Shaping a nanobody against a DUF433 domain-containing protein

Let's begin with the surface our nanobody covers. It belongs to a DUF433 domain-containing protein from Bryobacterales, and it is largely helical, with aromatic and aliphatic side chains lying among charged ones.

The target sequence: MASEHVEQREGVYYLPGTRVSLDSIVYAFREGCSPESIREDFEGLTLARVYGAIAFYLDHQADIDAYLAQRKERWAELERQGTSASPDLQARLERARGSVPFPR

The starting nanobody: QVQLQESGGGLVQPGSSLRLSCAASGFTVFLFNTHWVRQAPGKGPEWVSIIYALSGTTNYATSVKGRFSISRDNPSKTLYLQMNSLRPEDSAVYYCARDLGPGPGDSGLSGIAYRGQGTQVTVSS

Modelled complex:
Amino acid sequence: MASEHVEQREGVYYLPGTRVSLDSIVYAFREGCSPESIREDFEGLTLARVYGAIAFYLDHQADIDAYLAQRKERWAELERQGTSASPDLQARLERARGSVPFPR
Amino acid sequence: QVQLQESGGGLVQPGSSLRLSCAASGFTVFLFNTHWVRQAPGKGPEWVSIIYALSGTTNYATSVKGRFSISRDNPSKTLYLQMNSLRPEDSAVYYCARDLGPGPGDSGLSGIAYRGQGTQVTVSS
């Protein structure tokens, strides 16, 4: 299904022009997070895009719920098969020795 | 602002258990991958465990697999590390950390990992 509020790449729904998945927005919405709070978690999002994604979800709820269920199972299986942290992540952890909070 | 604060460390005997807590604020915990990392004196940091965003799938370093368990409680914004069968080589400062962005493949964020000040775990006979 297509909409100005979502963009599909390789079978996955994203917010247009971003790498933020529809999954992240919908799961946050289901947990009771406000659109304003959701926007703050994902830098580079506008509030309009968050509201648009939620509106899209509510208009297609049965289809998107099924899509999310299938993706959750697939991703969980791939993550269980994954290795420990990548070398890139290890290098970043070695550099992240600052005081807390680390705002940059 | 993103903040992480670890607690629950202490001095224990080999074979003991400890449960570490990490109080998180400034972000929605289940939307991000979160980790436990440890650092022994004079050594670099060692990755310990991850709980993945959304799915809650967990994974562990080989050295702790079967003995340690990561979990989270989304309502209280708290992560946990249950450490069983502790060994002297587990002695370290333990940090909880949030990685660079929301879930695998979901990030447009360019940032650095956030971590707390750590909690000391010492396993000594």

Numbering runs sequentially along each chain, with no antibody scheme. At the start, the binder's CDR1 loop lies against target Y27, D41 and F42, CDR2 reaches target E79, and the framework meets target L93. Every structure and outcome here comes from computation, and none from a binding experiment. Each design is made from the best design so far and compared with it.

1. We start with D106P, in CDR3, where the aspartate has no lasting contact with the target. By the model, binding is about as likely as before, so we keep the starting design. The proline rests against target W75, but that contact brings no evident benefit.

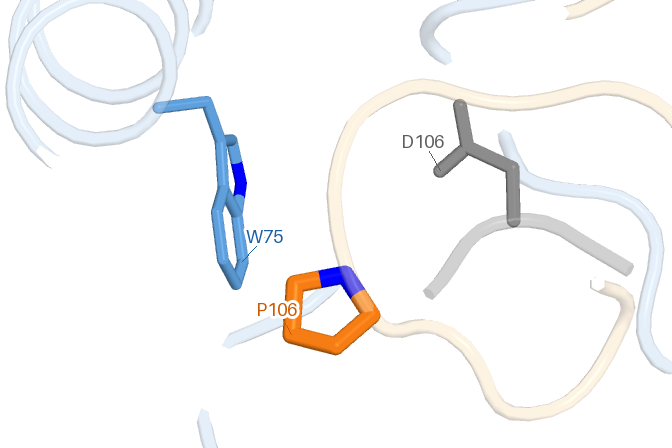
D106P near target W75, with the old binder laid onto the new pose, the old side chain gray, the new one orange and the target blue. The close-ups each come from a single predicted structure, whose polar contacts are dashed; the text counts only contacts that most of the models share.

2. Next come L54F, S55T and T57V, all in CDR2. L54 touches target D23 and Y27, S55 and T57 hydrogen-bond to target E79, and T57 also meets target R80. This design is more likely to bind, by the model, and we carry all three forward. F54 lies against target S24 and Y27. T55 keeps its hydrogen bond and adds target K72 and A76, while V57 gives up its bond and adds A76. The pose shifts, bringing framework V37 and P45 against target L89. Fuller packing probably helps, though we cannot credit any one mutation.

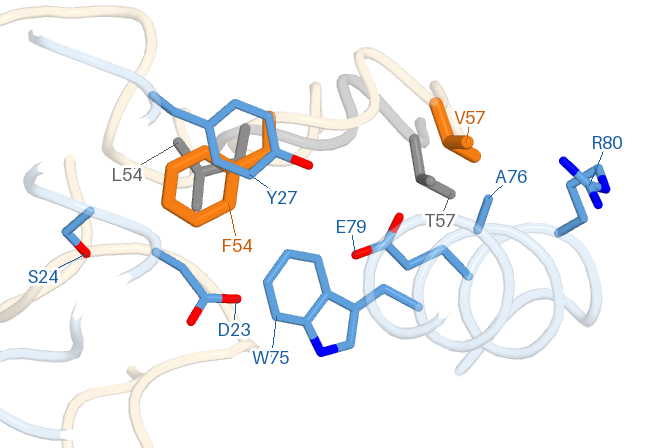
T57V and L54F among target S24, Y27, A76, E79 and R80.

3. G105M gives a long side chain to a CDR3 glycine that only grazes target W75. The predicted chance of binding hardly moves, and glycine stays. Methionine does settle against W75, but the framework loses target L89, so gain and loss may cancel.

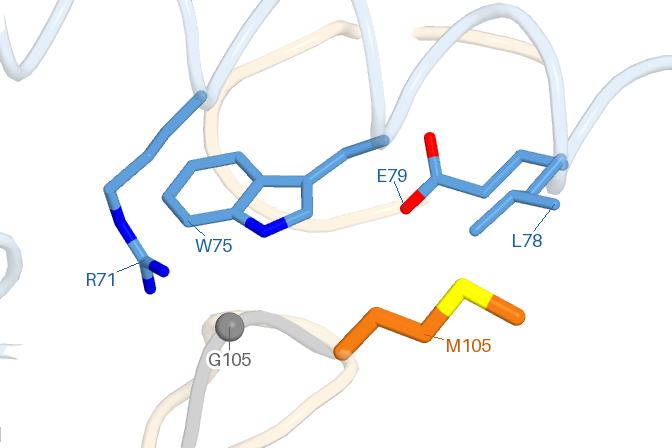
G105M beside target R71, W75, L78 and E79.

4. G111E changes another CDR3 glycine, this one just within reach of target R92. The model finds binding no more or less likely, and we set it aside. You might expect a salt bridge, but glutamate finds no steady partner, and binder residues 113 to 115 lose their contacts with target R97.

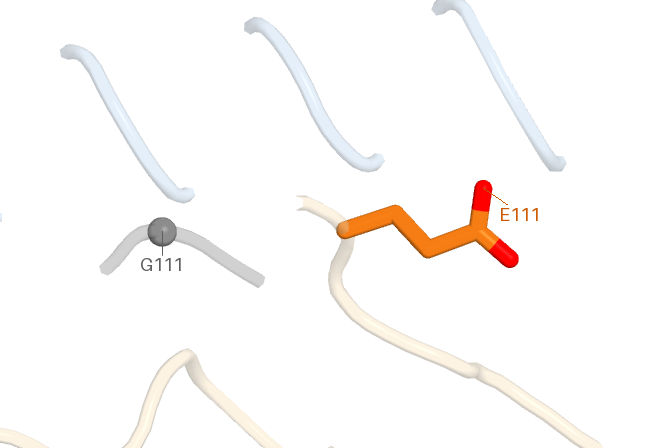
G111E, with the old binder laid onto the new pose and no target residue near enough to draw.

5. L109T puts a small polar residue in place of a CDR3 leucine that leans on target R19. Binding is about equally likely by the model, so leucine remains. Threonine makes no lasting contact, which suggests that the leucine's contribution is modest.

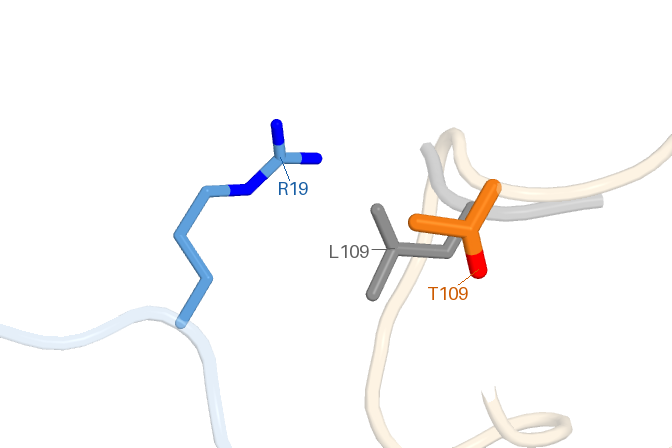
L109T and target R19.

6. Over in CDR1, F32I replaces a ring that lies against target D41. The model makes this design less likely to bind, and we drop it. Isoleucine meets target F42 instead, the pose moves, and binder F30 loses target Y27. An aromatic ring here may help position the loop.

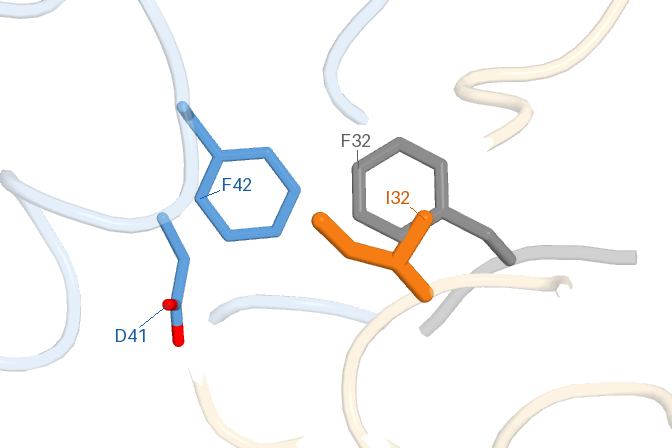
F32I with target D41 and F42.

7. Y52H changes the CDR2 tyrosine that rests on target E79 and hydrogen-bonds to target T83. Binding becomes less likely, by the model, so tyrosine stays. In a shifted pose, histidine touches target W75 and keeps neither original contact. Perhaps the shorter side chain cannot stand in for tyrosine's reach.

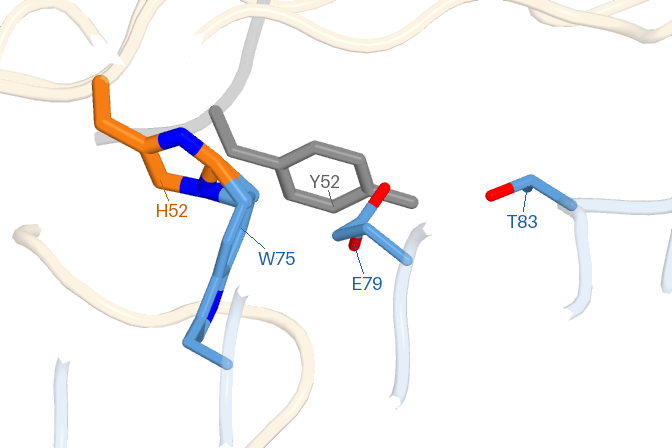
Y52H among target W75, E79 and T83.

8. T55P replaces the CDR2 threonine that touches target K72 and A76 and hydrogen-bonds to target E79. This one is less likely to bind, by the model, and is discarded. No reliable pose emerges, so we have only chemistry to go on: proline lacks the hydroxyl and restricts the backbone, and either could matter.

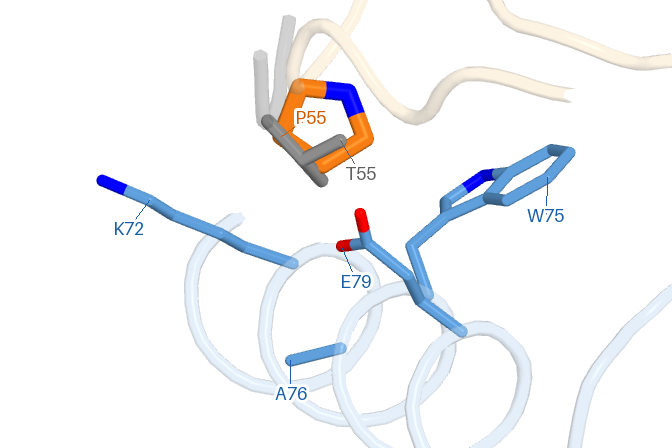
T55P near target K72, W75, A76 and E79.

9. L31V shortens a CDR1 leucine nestled against target A28, D41 and F42. The modelled likelihood of binding falls, and we keep leucine. Valine holds A28 and F42 but loses D41, while the pose and framework contacts rearrange. Length seems to count here, as well as hydrophobicity.

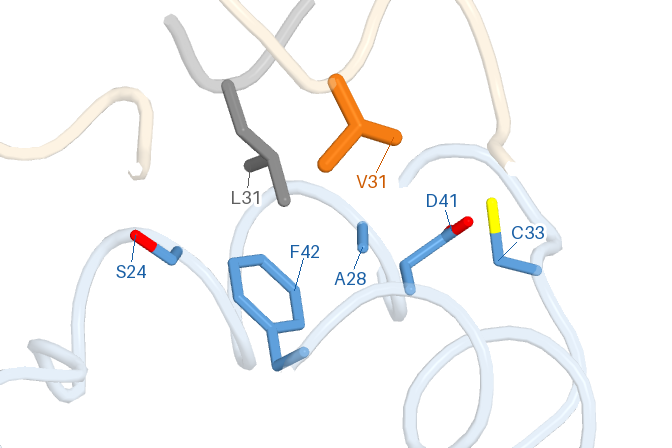
L31V with target A28, D41, F42 and their neighbours.

10. Now take L31G, G111D and Y114L together. We have just seen L31's partners; in CDR3, G111 brushes target R92, and Y114 lies against target R97 and hydrogen-bonds to it. By the model, the design is far less likely to bind, and nothing is kept. It cannot be placed reliably on the target. Removing the leucine side chain is a plausible cause, given the valine result, but the other mutations may contribute.

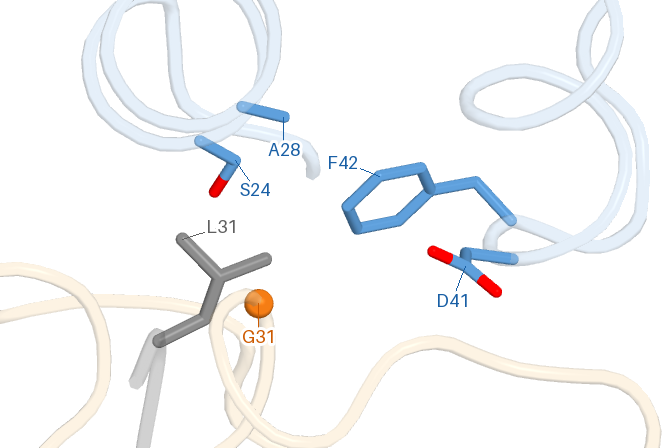
L31G facing target S24, A28, D41 and F42.

11. T28H changes a CDR1 threonine that hydrogen-bonds to target D41 through both side chain and backbone. The model rates binding more likely, making this the best design so far. Histidine preserves those bonds, adds one to target S37, and fits against target C33, S37 and D41. Nearby, binder F30 gains target A28 and C33. The ring probably helps by covering more surface while still offering polar partners.

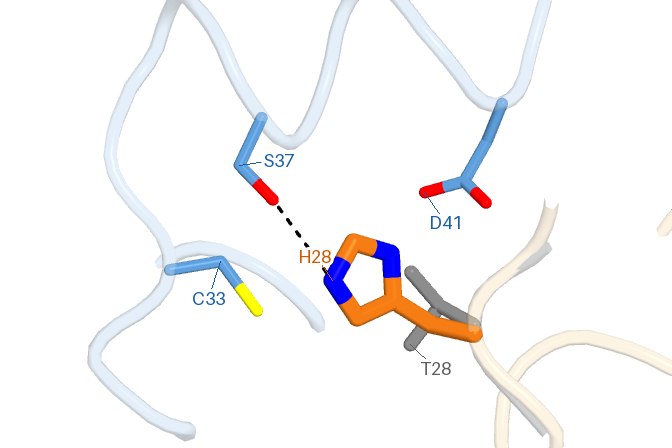
T28H beside target C33, S37 and D41.

12. Y52E in CDR2 arrives with S110E and G111W in CDR3. Y52 rests on target E79, the S110 backbone hydrogen-bonds to target R92, and G111 skims that same arginine. Binding is far less likely, by the model, and we discard the set. There is no dependable pose to read. Glutamate near target E79 could be repelled, and tryptophan could crowd the loop, but we cannot separate the effects.

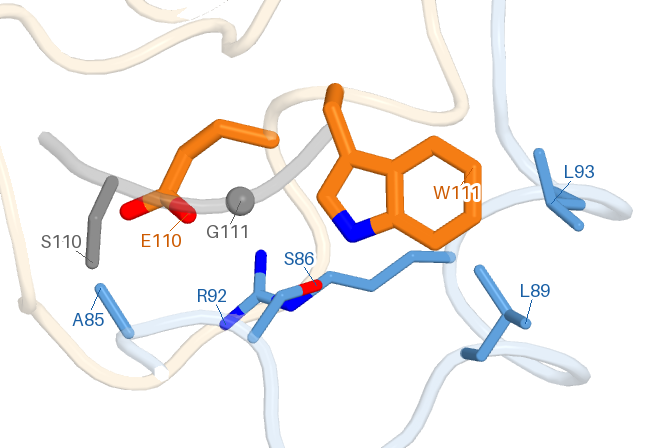
G111W and S110E laid onto the earlier design's pose, near target L89, R92 and L93.

13. Consider F27R in CDR1, with G105V and Y114Q in CDR3. F27 lightly touches target D41, G105 grazes target W75, and Y114 currently has no steady partner. The design comes out less likely to bind in the model, and is dropped. R27 forms a salt bridge with target E40, while V105 and Q114 make only glancing contacts. The pose shifts and binder H28 loses its bond to target S37, so the new bridge may come at the expense of CDR1's existing fit.

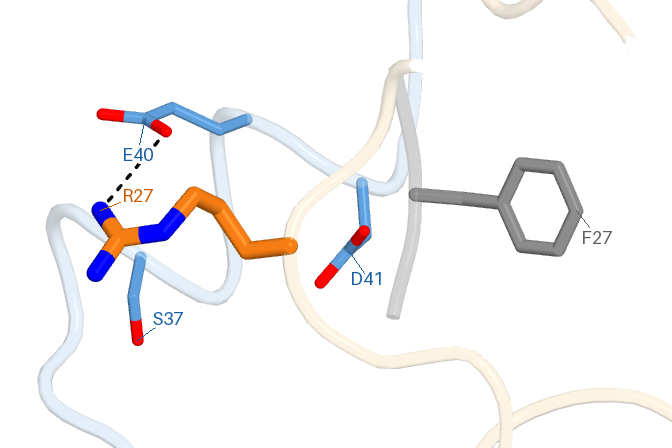
F27R near target S37, E40 and D41, with the old binder laid onto the new pose.

14. Here we combine F32Y in CDR1 with G101E and S107V in CDR3. F32 now only brushes target D41, and the other two have no lasting contacts. By the model, this design is more likely to bind, and all three go forward. E101 forms a salt bridge with target R19, Y32 still brushes D41, and V107 has no steady partner. The bridge is the most visible explanation, though no design tests it alone.

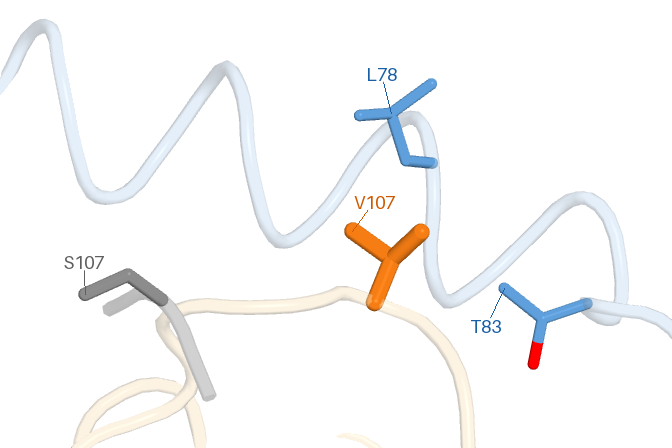
S107V near target L78 and T83, with the old binder laid onto the new pose.

15. Y52H returns, now with F54G and G111S. In CDR2, Y52 meets target E79 and F54 covers target D23, S24 and Y27; in CDR3, G111 skims target R92. The model judges binding far less likely, and we keep none of them. H52 hydrogen-bonds to E79, but G54 scarcely reaches Y27 and S111 only grazes target A96. The pose moves, and binder T55 loses its bond to E79. Losing the large ring at 54 probably compounds the cost of histidine at 52.

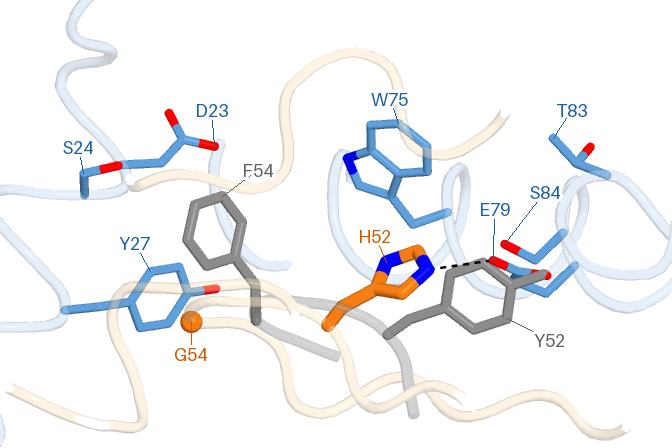
Y52H and F54G with target D23, S24, Y27, W75 and E79.

16. F30R swaps a CDR1 ring lying across target A28, E31 and C33 for arginine. The result is far less likely to bind, by the model, so phenylalanine stays. No trustworthy pose is found. Although target E31 offers an opposite charge, this patch appears to need a hydrophobic face.

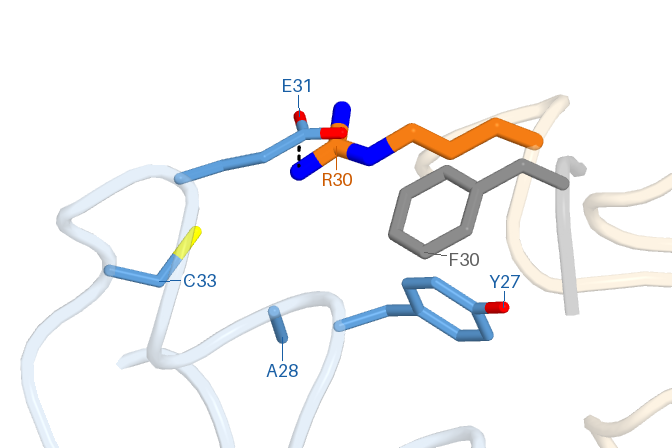
F30R beside target Y27, A28, E31 and C33.

17. T55V exchanges a hydroxyl for a methyl group in CDR2, where threonine touches target A76 and hydrogen-bonds to target E79. Predicted binding is less likely, and we retain threonine. Valine meets target Y27 and K72 in an altered pose, and binder Y52 loses E79. Because the two side chains are so alike in shape, this points to the hydroxyl, which the original serine has and proline lacks.

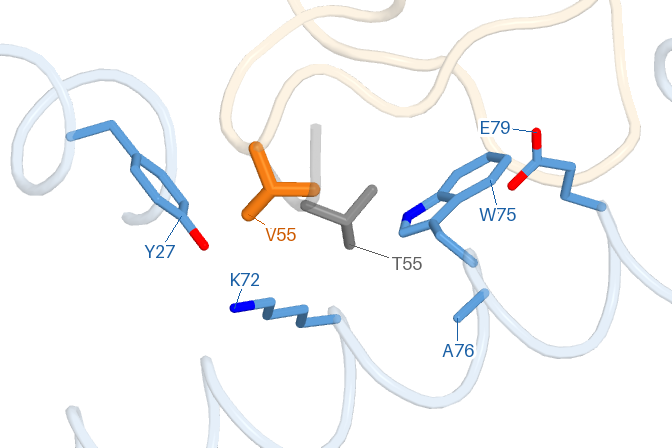
T55V among target Y27, K72, A76 and E79.

18. We see G111E again, with the CDR3 glycine still grazing target R92. The model leaves the likelihood of binding about unchanged, and glycine stays. Glutamate only skims target R92 and R95. As the pose shifts, the framework gains hydrogen bonds to target Q90 while binder A113 and Y114 lose contacts with target R97, perhaps an even trade.

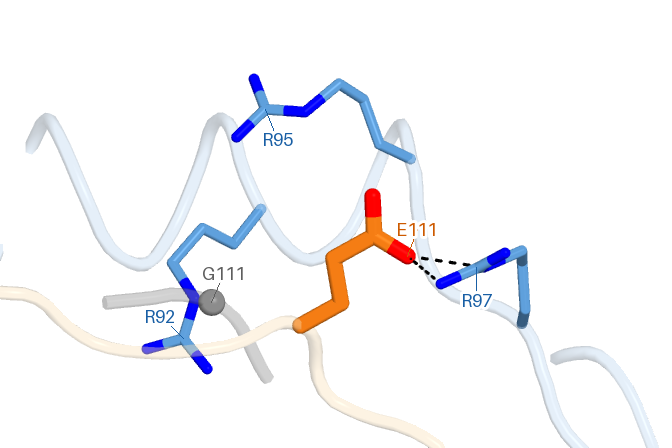
G111E near target R92, R95 and R97.

19. D106P also comes around again, with the CDR3 aspartate still lacking a steady partner. This time the design is more likely to bind, by the model, and we keep it. Proline makes no lasting contact itself, but neighbouring V107 now lies against target W75 and E79, and binder N59 hydrogen-bonds to the E79 backbone. Proline may shape the loop to present that valine, which design 1 lacks, although other positions differ too.

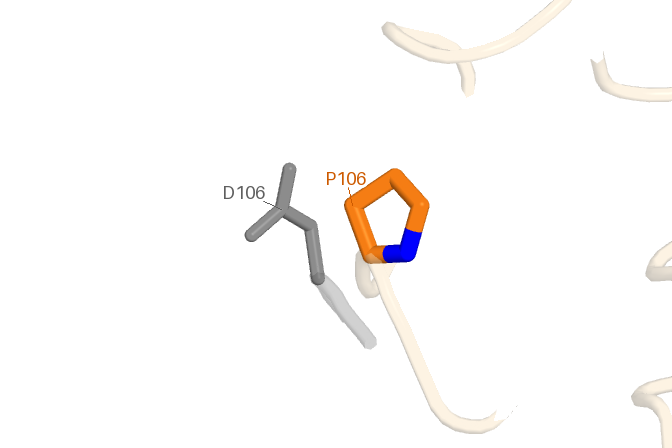
D106P, with the old binder overlaid on the new pose and no target residue close enough to show.

Design 19 is our overall best, and by the model it is far more likely to bind than the start. It carries T28H, F32Y, L54F, S55T, T57V, G101E, D106P and S107V.

Its sequence: QVQLQESGGGLVQPGSSLRLSCAASGFHVFLYNTHWVRQAPGKGPEWVSIIYAFTGVTNYATSVKGRFSISRDNPSKTLYLQMNSLRPEDSAVYYCARDLEPGPGPVGLSGIAYRGQGTQVTVSS

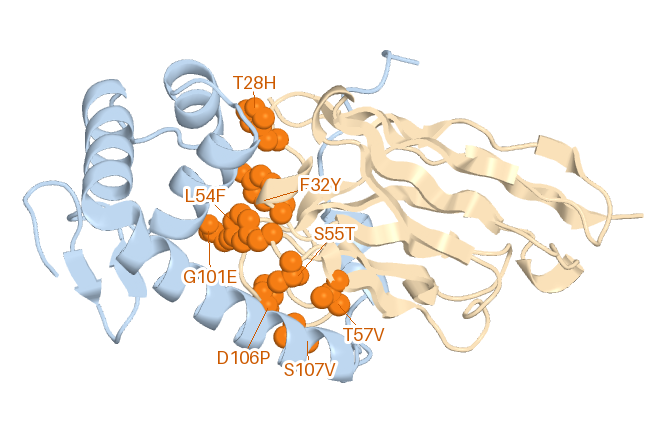
The whole final complex, with the target pale blue, the binder pale orange and the side chains that differ from the start as orange spheres.

So what does this target want? In CDR1, the predictions favor histidine at 28, bonding to target S37 and D41, a hydrophobic ring at 30, leucine's reach at 31 and an aromatic residue at 32. In CDR2, they favor tyrosine at 52 and a hydroxyl at 55, both facing target E79. Phenylalanine at 54 and valine at 57 add packing, though their support comes only from combined mutations.

In CDR3, the predictions favor proline at 106 alongside valine at 107 and probably glutamate at 101, opposite target R19. The framework rests on target L89 and L93, and binder residues 113 to 115 hold target R97, though contacts in this region can change with little predicted effect.

The predictions argue against arginine at 30, smaller side chains at 31, 32 or 52, and losing the hydroxyl at 55. They also give no automatic reward for an added contact or a nearby opposite charge, so judge each mutation by what happens across the whole interface.